Target, exodeoxyribonuclease 7 small subunit from Pseudomonadota: MPTAPFQTPASYEAALAELEQLVGQIESGQLPLEQLLSGYQRGAELLQFCRDKLQAVENQIKVLDEGVLKPWTQE

Starting minibinder: SEEELERIEEELERGEEVLKSIKGRIIRLIAEIKDPEEKRRLIERAERIFEEQEKRSGEEYVREGIRILRRLRAEQ

The predicted pose of the binder on its target:
């Protein structure tokens, strides 16, 4: 069996919180190599999940900008 | 809000920098393993993890990590 199955985060906020916690654990420098590998894998998965969600938000902002007149040209 | 998006991007960039640093540390620790069978097993595990990351991200540091691990395996 390879590593444990990837667990999809429940939300963007949950994923970001887990990533921050994971980063703190890794930075402490106390993890043995096996756990450092598992932590790296999880961190990369969480980072990609967050980037995908951020991309979706950016696309949504782009649609709103085109679908609703922006007030920044209010004169 | 755009301020909130910038803050989030900054946090993700910091997380990525930490992962880059940890990747180098993982490779170094594997290279220092003396038991050949354990070293090969961990090289293969690290390769699998980095290859999966490469599929989602074309970042050069990921490809570099894969190349280094493959060289370590060949030196076994």
């Amino acid at each position: 069996m390879p590593t444990a199955p990837f667990q999809t985060p429940a939300s963007y906020e949950a994923a970001l919180a887990e990533l921050e916690q994971l980063v703190g654990q890794i930075e402490s420098g106390q993890l043995p190599l096996e756990q450092l590998l598992s932590g790296y894998q999880r961190g990369a998965e969480l980072l990609q999940f967050c980037r995908d969600k951020l991309q979706a938000v950016e696309n949504q902002i782009k649609v709103l900008d085109e679908g609703v007149l922006k007030p920044w040209t209010q004169e | 809000s755009e301020e909130e998006l910038e803050r989030i991007e900054e946090e993700l960039e910091r997380g990525e920098e930490v992962l880059k640093s940890i990747k180098g540390r993982i490779i170094r620790l594997i290279a220092e393993i003396k038991d050949p069978e354990e070293k090969r097993r961990l090289i293969e595990r690290a390769e699998r993890i980095f290859e999966e990351q490469e599929k989602r991200s074309g970042e050069e540091y990921v490809r570099e990590g894969i190349r280094i691990l493959r060289r370590l395996r060949a030196e076994q």

All structures and binding effects described here were predicted by computer, and none was measured.

## Variant 1: positions 16 and 61

The first substitutions in the binder were Glu16 to Arg and Tyr61 to Trp. Glu16, in helix 1, lay against target Leu47 and formed a salt bridge with target Arg51; Tyr61, in helix 3, grazed target Tyr40.

The variant's predicted grip was tighter than before, and it became the reference, the design on which further substitutions were made and judged. Arg16 kept the Leu47 contact but put a positive charge near Arg51, while Trp61 still only grazed Tyr40. These contacts did not explain the gain.

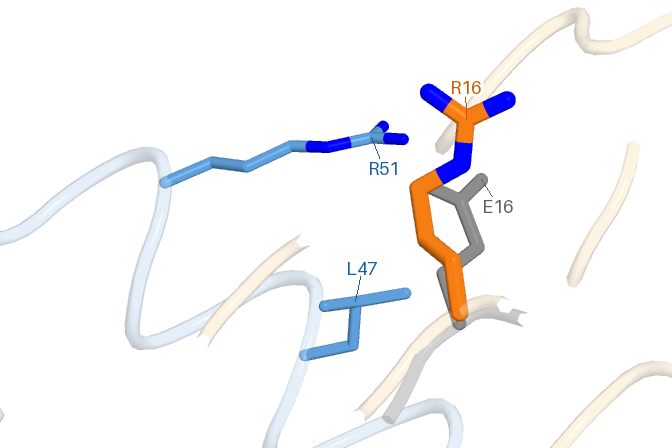
Binder Glu16 to Arg, with the old side chain in gray, the new one in orange, and target Leu47 and Arg51 in blue. Only one of the repeated predictions is pictured each time, with dashes for its possible hydrogen bonds; the text counts only contacts that most of the models share.

## Variant 2: positions 25 and 45

Arg25 to Asn came with Arg45 to Tyr. Arg25, in helix 1, hydrogen-bonded to the backbone of target Ile26. Arg45, in helix 2, paired with the target's Glu34, rested on Leu37 and hydrogen-bonded to Ser38.

These substitutions seemed to leave predicted affinity lower, and the reference stood. Asn25 found no lasting partner, Tyr45 merely packed against target Met1 and Leu37, and binder Glu59 lost its salt bridge to target Arg51. The missing polar bonds probably mattered.

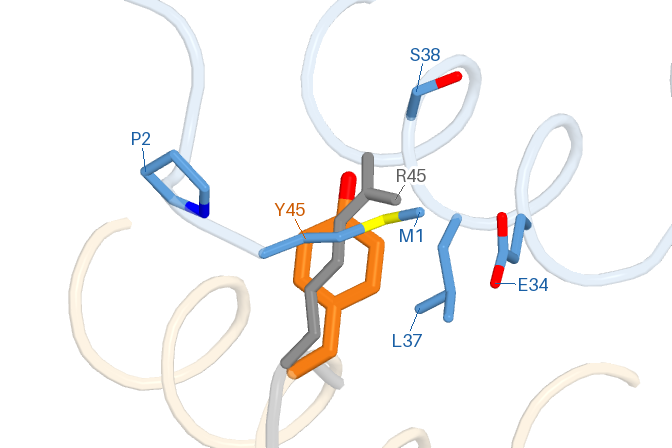
Binder Arg45 to Tyr, with target Met1, Glu34, Leu37 and Ser38.

## Variant 3: positions 15 and 53

Here the substitutions were Gly15 to Phe in helix 1 and Gln53 to His in helix 2. Gly15 scarcely reached target Leu19, whereas Gln53 packed against target Tyr40 and Ala44 and hydrogen-bonded to the tyrosine.

As for binding, the variant was predicted to hold the target more tightly and became the reference. Phe15 spread across target Leu16, Leu19, Glu20 and Val23. His53 preserved the glutamine's contacts, although binder Lys23 left Tyr40. A ring covering nonpolar surface beyond glycine's reach plausibly helped, but neither substitution was tested alone.

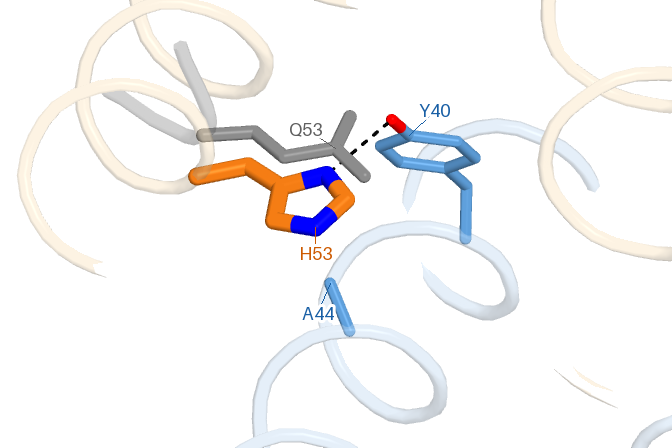
Binder Gln53 to His, with target Tyr40 and Ala44.

## Variant 4: positions 8 and 53

Consider Ile8 to Met with His53 to Trp. Ile8, early in helix 1, touched target Tyr12 and Leu54, and His53 engaged target Tyr40 and Ala44.

The pair worsened modelled binding and was dropped. Met8 kept the same partners. Trp53 lay against target Ala44, Leu47 and Gln48, and binder Lys23 returned to Tyr40. Losing the hydrogen bond to Tyr40 may have contributed.

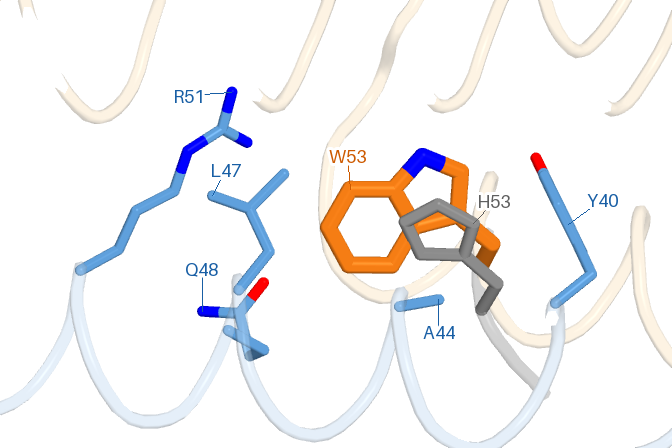
Binder His53 to Trp, with target Tyr40, Ala44, Leu47 and Gln48.

## Variant 5: positions 15 and 26

Phe15 to Thr was combined with Ile26 to Gly, both in helix 1. Phe15 covered target Leu16, Leu19, Glu20 and Val23, and binder Ile26 sat among target Leu33, Leu36, Leu37 and Tyr40.

The computed grip was far looser than the reference's. Thr15 touched target Leu19 and Leu47, while Gly26 hardly reached Leu33. Binder Ala46 gained target Leu37, and binder Leu19 lost target Leu47. Removing large hydrophobic side chains probably left both patches poorly filled.

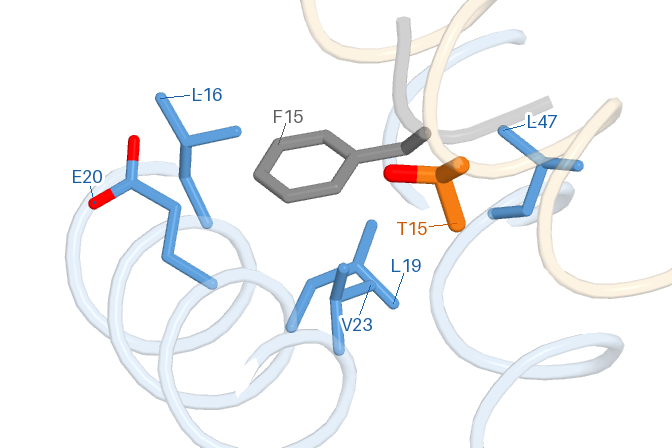
Binder Phe15 to Thr, with target Leu16, Leu19, Glu20, Val23 and Leu47.

## Variant 6: positions 46 and 56

Helix 2 received Ala46 to Trp and Arg56 to Thr. Ala46 had brushed target Leu37, and Arg56 had rested on target Gln48.

Affinity appeared far lower in the prediction, so neither was kept. Trp46 reached target Leu36, Leu37 and Tyr40, while Thr56 hardly met Gln48. Binder Leu19, Arg25 and Ile26 lost target Gly43, Leu36 and Leu33, respectively. The bulky indole may have wedged helix 1 away, gaining contacts at its neighbours' expense.

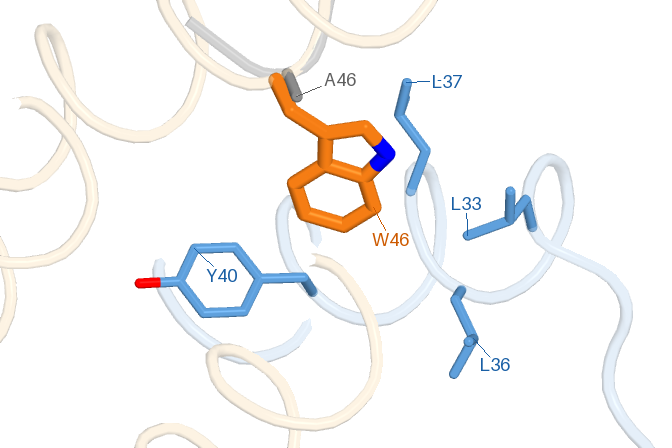
Binder Ala46 to Trp, with target Leu33, Leu36, Leu37 and Tyr40.

## Variant 7: positions 19 and 26

Leu19 to Ile accompanied Ile26 to Gly. Binder Leu19, midway along helix 1, contacted target Tyr40, Gly43, Ala44 and Leu47; binder Ile26 contacted target Leu33, Leu36, Leu37 and Tyr40.

With this pair, the binder was predicted to bind far more loosely than the reference. It could not be placed reliably on the target, so its new contacts were unknown. Both variants carrying Gly26 had fared badly, suggesting a need for a side chain there, though neither isolated it.

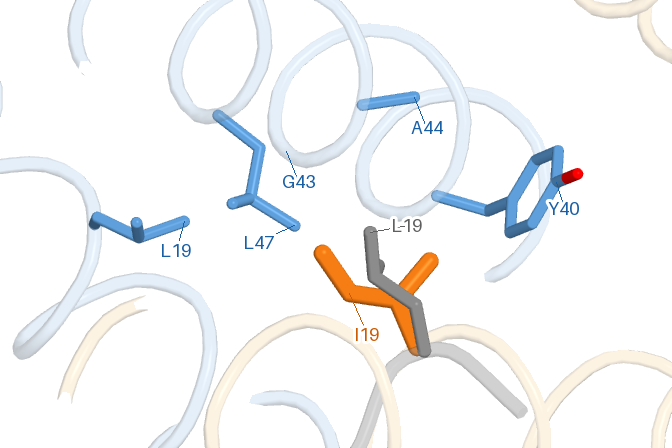
Binder Leu19 to Ile, with target Tyr40, Gly43, Ala44 and Leu47.

## Variant 8: positions 19 and 49

Take next Leu19 to Arg with Ile49 to Arg. Binder Leu19 lay along the target helix from Tyr40 to Leu47, and Ile49, in helix 2, met target Leu37, Tyr40 and Gln41.

The combination greatly worsened predicted binding and was discarded. Again no dependable arrangement of the complex emerged. Burying charged groups against a largely nonpolar surface was a likely cost, since they must shed water with little compensation.

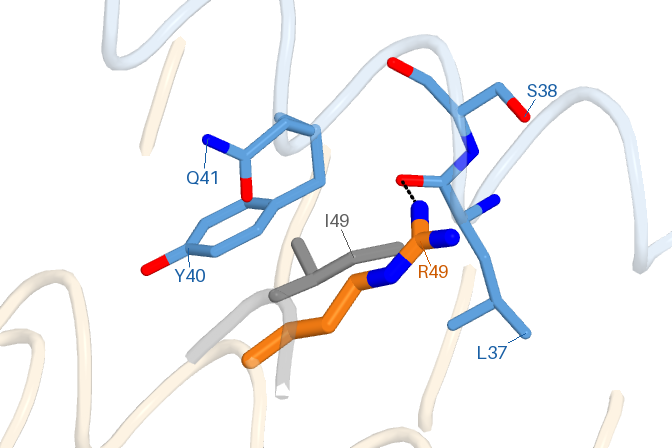
Binder Ile49 to Arg, with target Leu37, Ser38, Tyr40 and Gln41.

## Variant 9: positions 16 and 49

Arg16 to Leu was paired with Ile49 to His. In the reference, Arg16 only skimmed target Leu47 and Arg51, while Ile49 packed against target Leu37, Tyr40 and Gln41.

This variant's modelled grip was far looser, and it was set aside. Leu16 settled on Leu47. His49 kept Leu37 and hydrogen-bonded to Gln41 but lost Tyr40, and binder Arg56 left target Gln48. A new hydrogen bond may have been a poor exchange for isoleucine's hydrophobic fit.

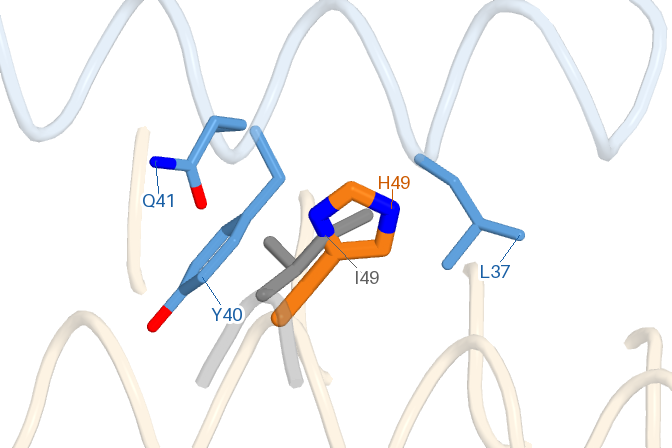
Binder Ile49 to His, with target Leu37, Tyr40 and Gln41.

## Variant 10: position 8

Ile8 to Pro was made alone. The isoleucine had touched target Tyr12 and Leu54.

Proline seemed to leave computed affinity higher, and this variant became the reference. Pro8 retained only Leu54, so the contacts offered no explanation. Proline is often accommodated near the start of a helix, and its rigidity may have steadied the backbone there.

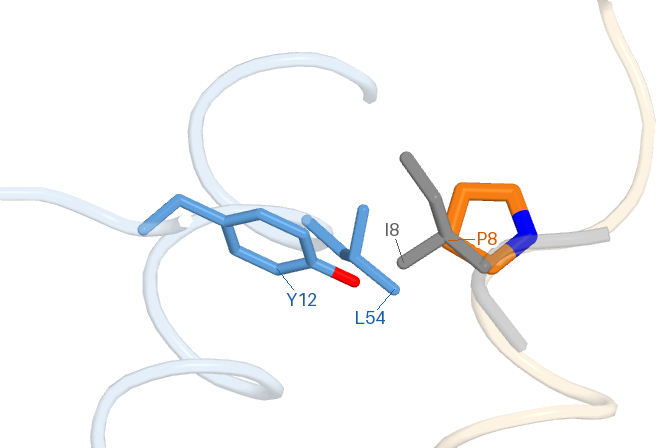
Binder Ile8 to Pro, with target Tyr12 and Leu54.

## Variant 11: positions 18 and 49

Val18 to Leu came with Ile49 to Gln. Val18, in helix 1, rested on target Val23, and Ile49 on target Leu37, Tyr40 and Gln41.

For this pair the prediction was looser binding, and the reference was retained. Leu18 still touched Val23, while Gln49 kept Leu37 and Gln41 without Tyr40. As with arginine and histidine, a polar side chain may have suited position 49 poorly.

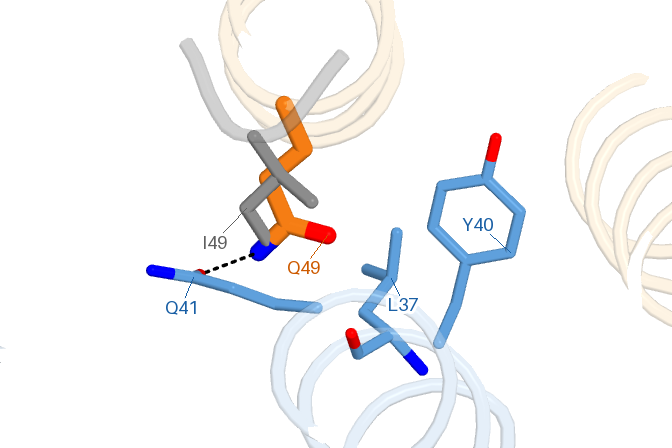
Binder Ile49 to Gln, with target Leu37, Tyr40 and Gln41.

## Variant 12: positions 22 and 49

Consider Ile22 to Val with Ile49 to Leu. Ile22, in helix 1, contacted target Ile26 and Tyr40; Ile49 contacted target Leu37, Tyr40 and Gln41.

Together they left predicted binding about the same and were not adopted. Val22 kept its partners, Leu49 lost Tyr40, and binder Arg45 lost its hydrogen bond to target Ser38. Hydrophobic character at position 49 therefore seemed more important than the Tyr40 contact itself.

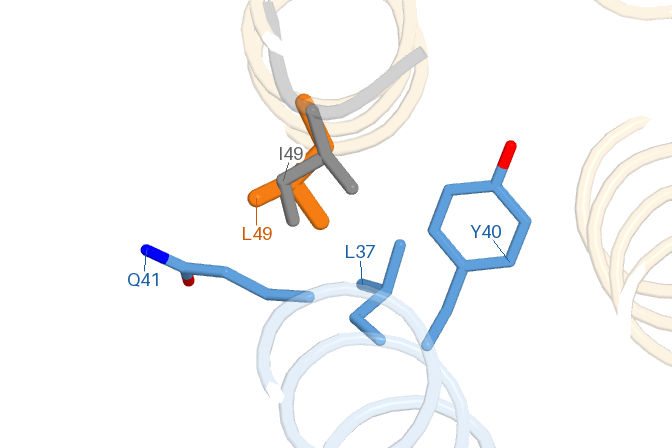
Binder Ile49 to Leu, with target Leu37, Tyr40 and Gln41.

## Variant 13: positions 16 and 18

Helix 1 received Arg16 to Ser and Val18 to Arg. Arg16 sat near the like charge of target Arg51, and Val18 touched target Val23.

The expected grip was tighter than before, making this the reference. Ser16 only brushed target Leu47 and Arg51. Arg18 kept Val23 and formed salt bridges with target Glu20 and Glu27. Binder Arg56 gained a bridge to target Asp52, while binder Arg14 lost its bridge to Glu20; Phe15 and His53 stopped packing against target Val23 and Tyr40, respectively. Better charge matching plausibly helped, although the two substitutions' shares could not be separated.

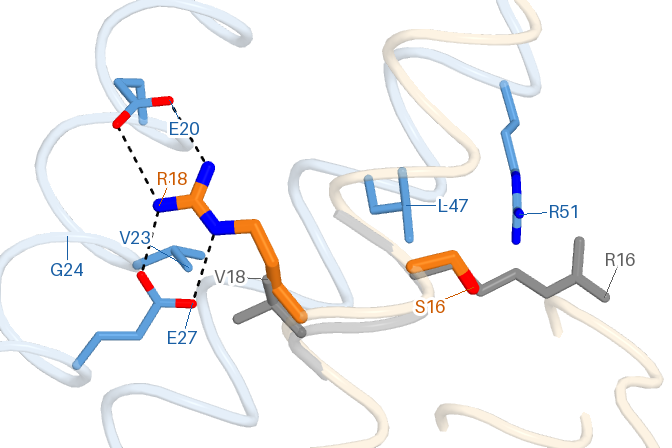
Binder Val18 to Arg and Arg16 to Ser, with target Glu20, Val23, Glu27, Leu47 and Arg51.

## Variant 14: positions 30 and 49

Ile30 to Arg was joined by Ile49 to Leu. Ile30, late in helix 1, leaned on target Leu33, and Ile49 on target Leu37, Tyr40 and Gln41.

Modelled affinity appeared lower, so the reference stood. Arg30 scarcely met Leu33, whereas Leu49 kept isoleucine's partners. Nearby packing shifted, with binder Leu19 losing target Tyr40 and Leu47. Since Leu49 had been tolerated earlier, suspicion fell on the charge beside Leu33, though the backgrounds differed.

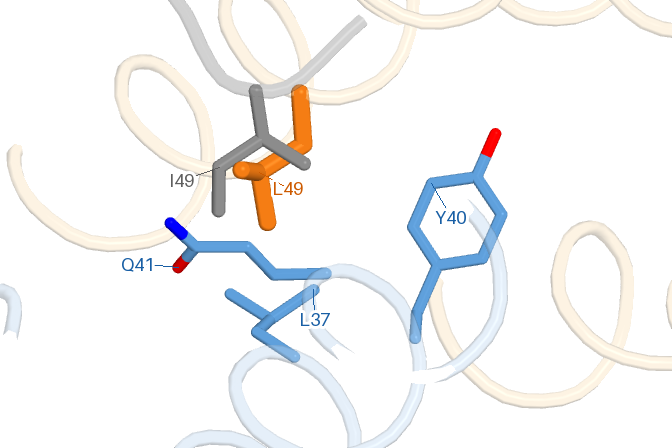
Binder Ile49 to Leu, beside target Leu37, Tyr40 and Gln41.

## Variant 15: positions 15 and 56

Phe15 to Tyr accompanied Arg56 to Ala. Phe15 covered target Leu16, Leu19 and Glu20; Arg56 touched target Gln48 and paired with target Asp52.

As to binding, the prediction roughly matched the reference, which was kept. Tyr15 preserved the ring's packing and hydrogen-bonded to Glu20, while Ala56 kept Gln48 without the salt bridge. Either these polar bonds mattered little or their effects cancelled.

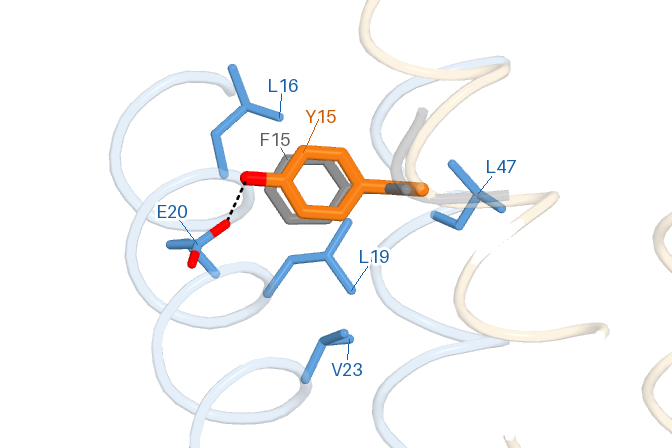
Binder Phe15 to Tyr, with target Leu16, Leu19 and Glu20.

## Variant 16: positions 26 and 56

Take Ile26 to Val with Arg56 to Leu. Binder Ile26 now met target Leu36, Leu37 and Tyr40, and Arg56 engaged target Gln48 and Asp52.

The pair left computed binding essentially alone and was not carried forward. Val26 retained the leucines but lost Tyr40, against which binder His53 packed again. Leu56 touched target Glu45 and Gln48. A slightly smaller aliphatic residue apparently sufficed at position 26, and the Asp52 bridge again looked dispensable.

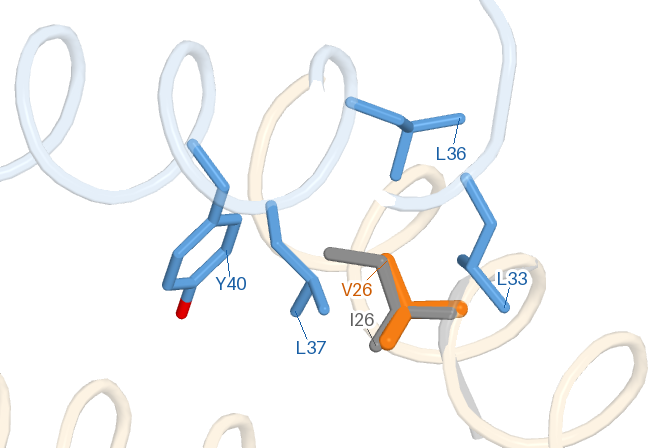
Binder Ile26 to Val, with target Leu33, Leu36, Leu37 and Tyr40.

## Variant 17: positions 8 and 59

Pro8 to Trp was combined with Glu59 to Gln. Pro8 touched target Leu54, and Glu59, in a loop, formed a salt bridge with target Arg51.

The variant's predicted grip was looser, and it was dropped. Trp8 added target Tyr12, and binder Leu5 gained target Val57 and Ile61. However, Gln59 only grazed Arg51, and binder Arg56 lost its bridge to target Asp52. Losing the proline, the negative charge or both may have outweighed the added packing.

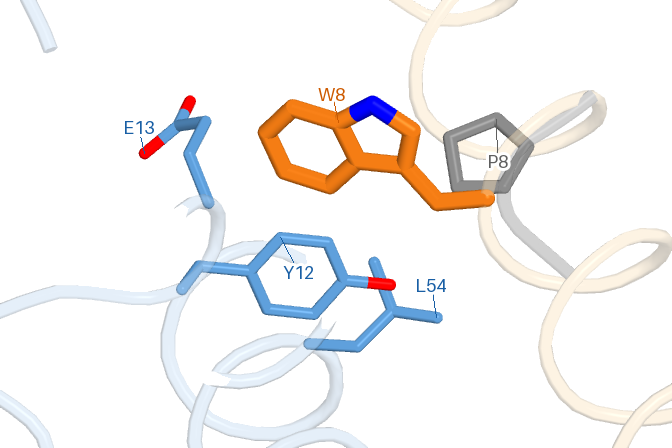
Binder Pro8 to Trp, with target Tyr12, Glu13 and Leu54.

## Variant 18: position 26

Ile26 to Trp was the only substitution. The binder's isoleucine had nestled against target Leu36, Leu37 and Tyr40.

Tryptophan seemed to leave predicted affinity far lower than the reference's. Trp26 touched the same residues, but binder Ile22 and Trp61 gained target Glu27 and Tyr40, respectively, and binder Arg56 lost its bridge to target Asp52. The ring was probably too large for the site and shifted the interface.

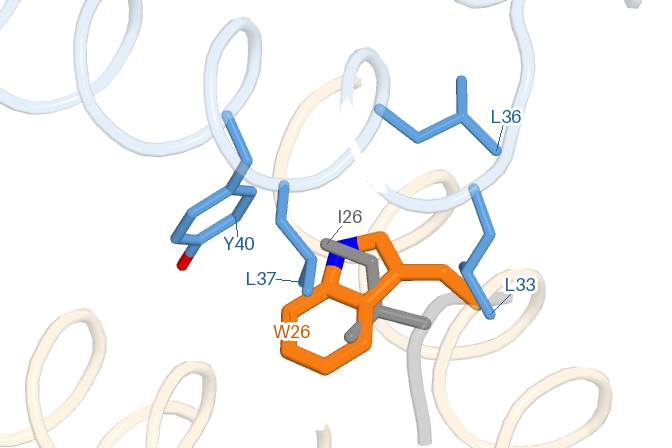
Binder Ile26 to Trp, with target Leu33, Leu36, Leu37 and Tyr40.

## The resulting design

Variant 13 was the best overall, with far better predicted binding than the start. It carried Ile8 to Pro, Gly15 to Phe, Glu16 to Ser (by way of Arg), Val18 to Arg, Gln53 to His and Tyr61 to Trp.

Its sequence: SEEELERPEEELERFSERLKSIKGRIIRLIAEIKDPEEKRRLIERAERIFEEHEKRSGEEWVREGIRILRRLRAEQ

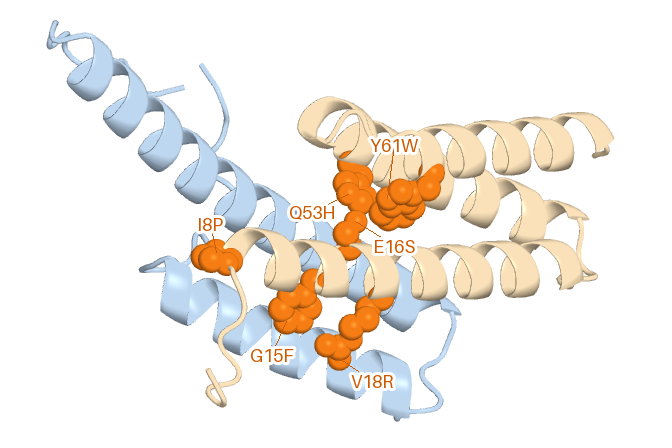
The final complex, with the target in pale blue, the binder in pale orange and side chains that differ from the start as orange spheres.

## What the predictions favored

The predictions favored a hydrophobic centre, with binder Leu12, Leu19, Ile22, Ile26, Ile49 and Phe50 covering the target surface around Leu37, Tyr40 and Leu47, and binder Leu29, Ile30 and Leu42 surrounding target Leu33. Medium-sized aliphatic side chains suited binder positions 26 and 49. The better designs also had an aromatic ring at 15, a compact hydrogen-bonding residue at 53 facing target Tyr40, and proline at 8, the only gain traced to a single substitution.

Around that centre, they favored complementary charges: binder Arg18 facing target Glu20 and Glu27, binder Arg45 facing target Glu34, and binder Glu13 and Glu59 facing target Arg51. Binder Arg25 supplied a hydrogen bond to the target backbone, while position 56 appeared permissive.

The clearest thing to avoid in the binder was tryptophan at 26. Paired substitutions also argued against glycine there, bulk at 46 or 53, polar residues at 49, and arginine at 19 or 30. Added contacts did not by themselves ensure better predicted binding; size and chemistry apparently had to match the site.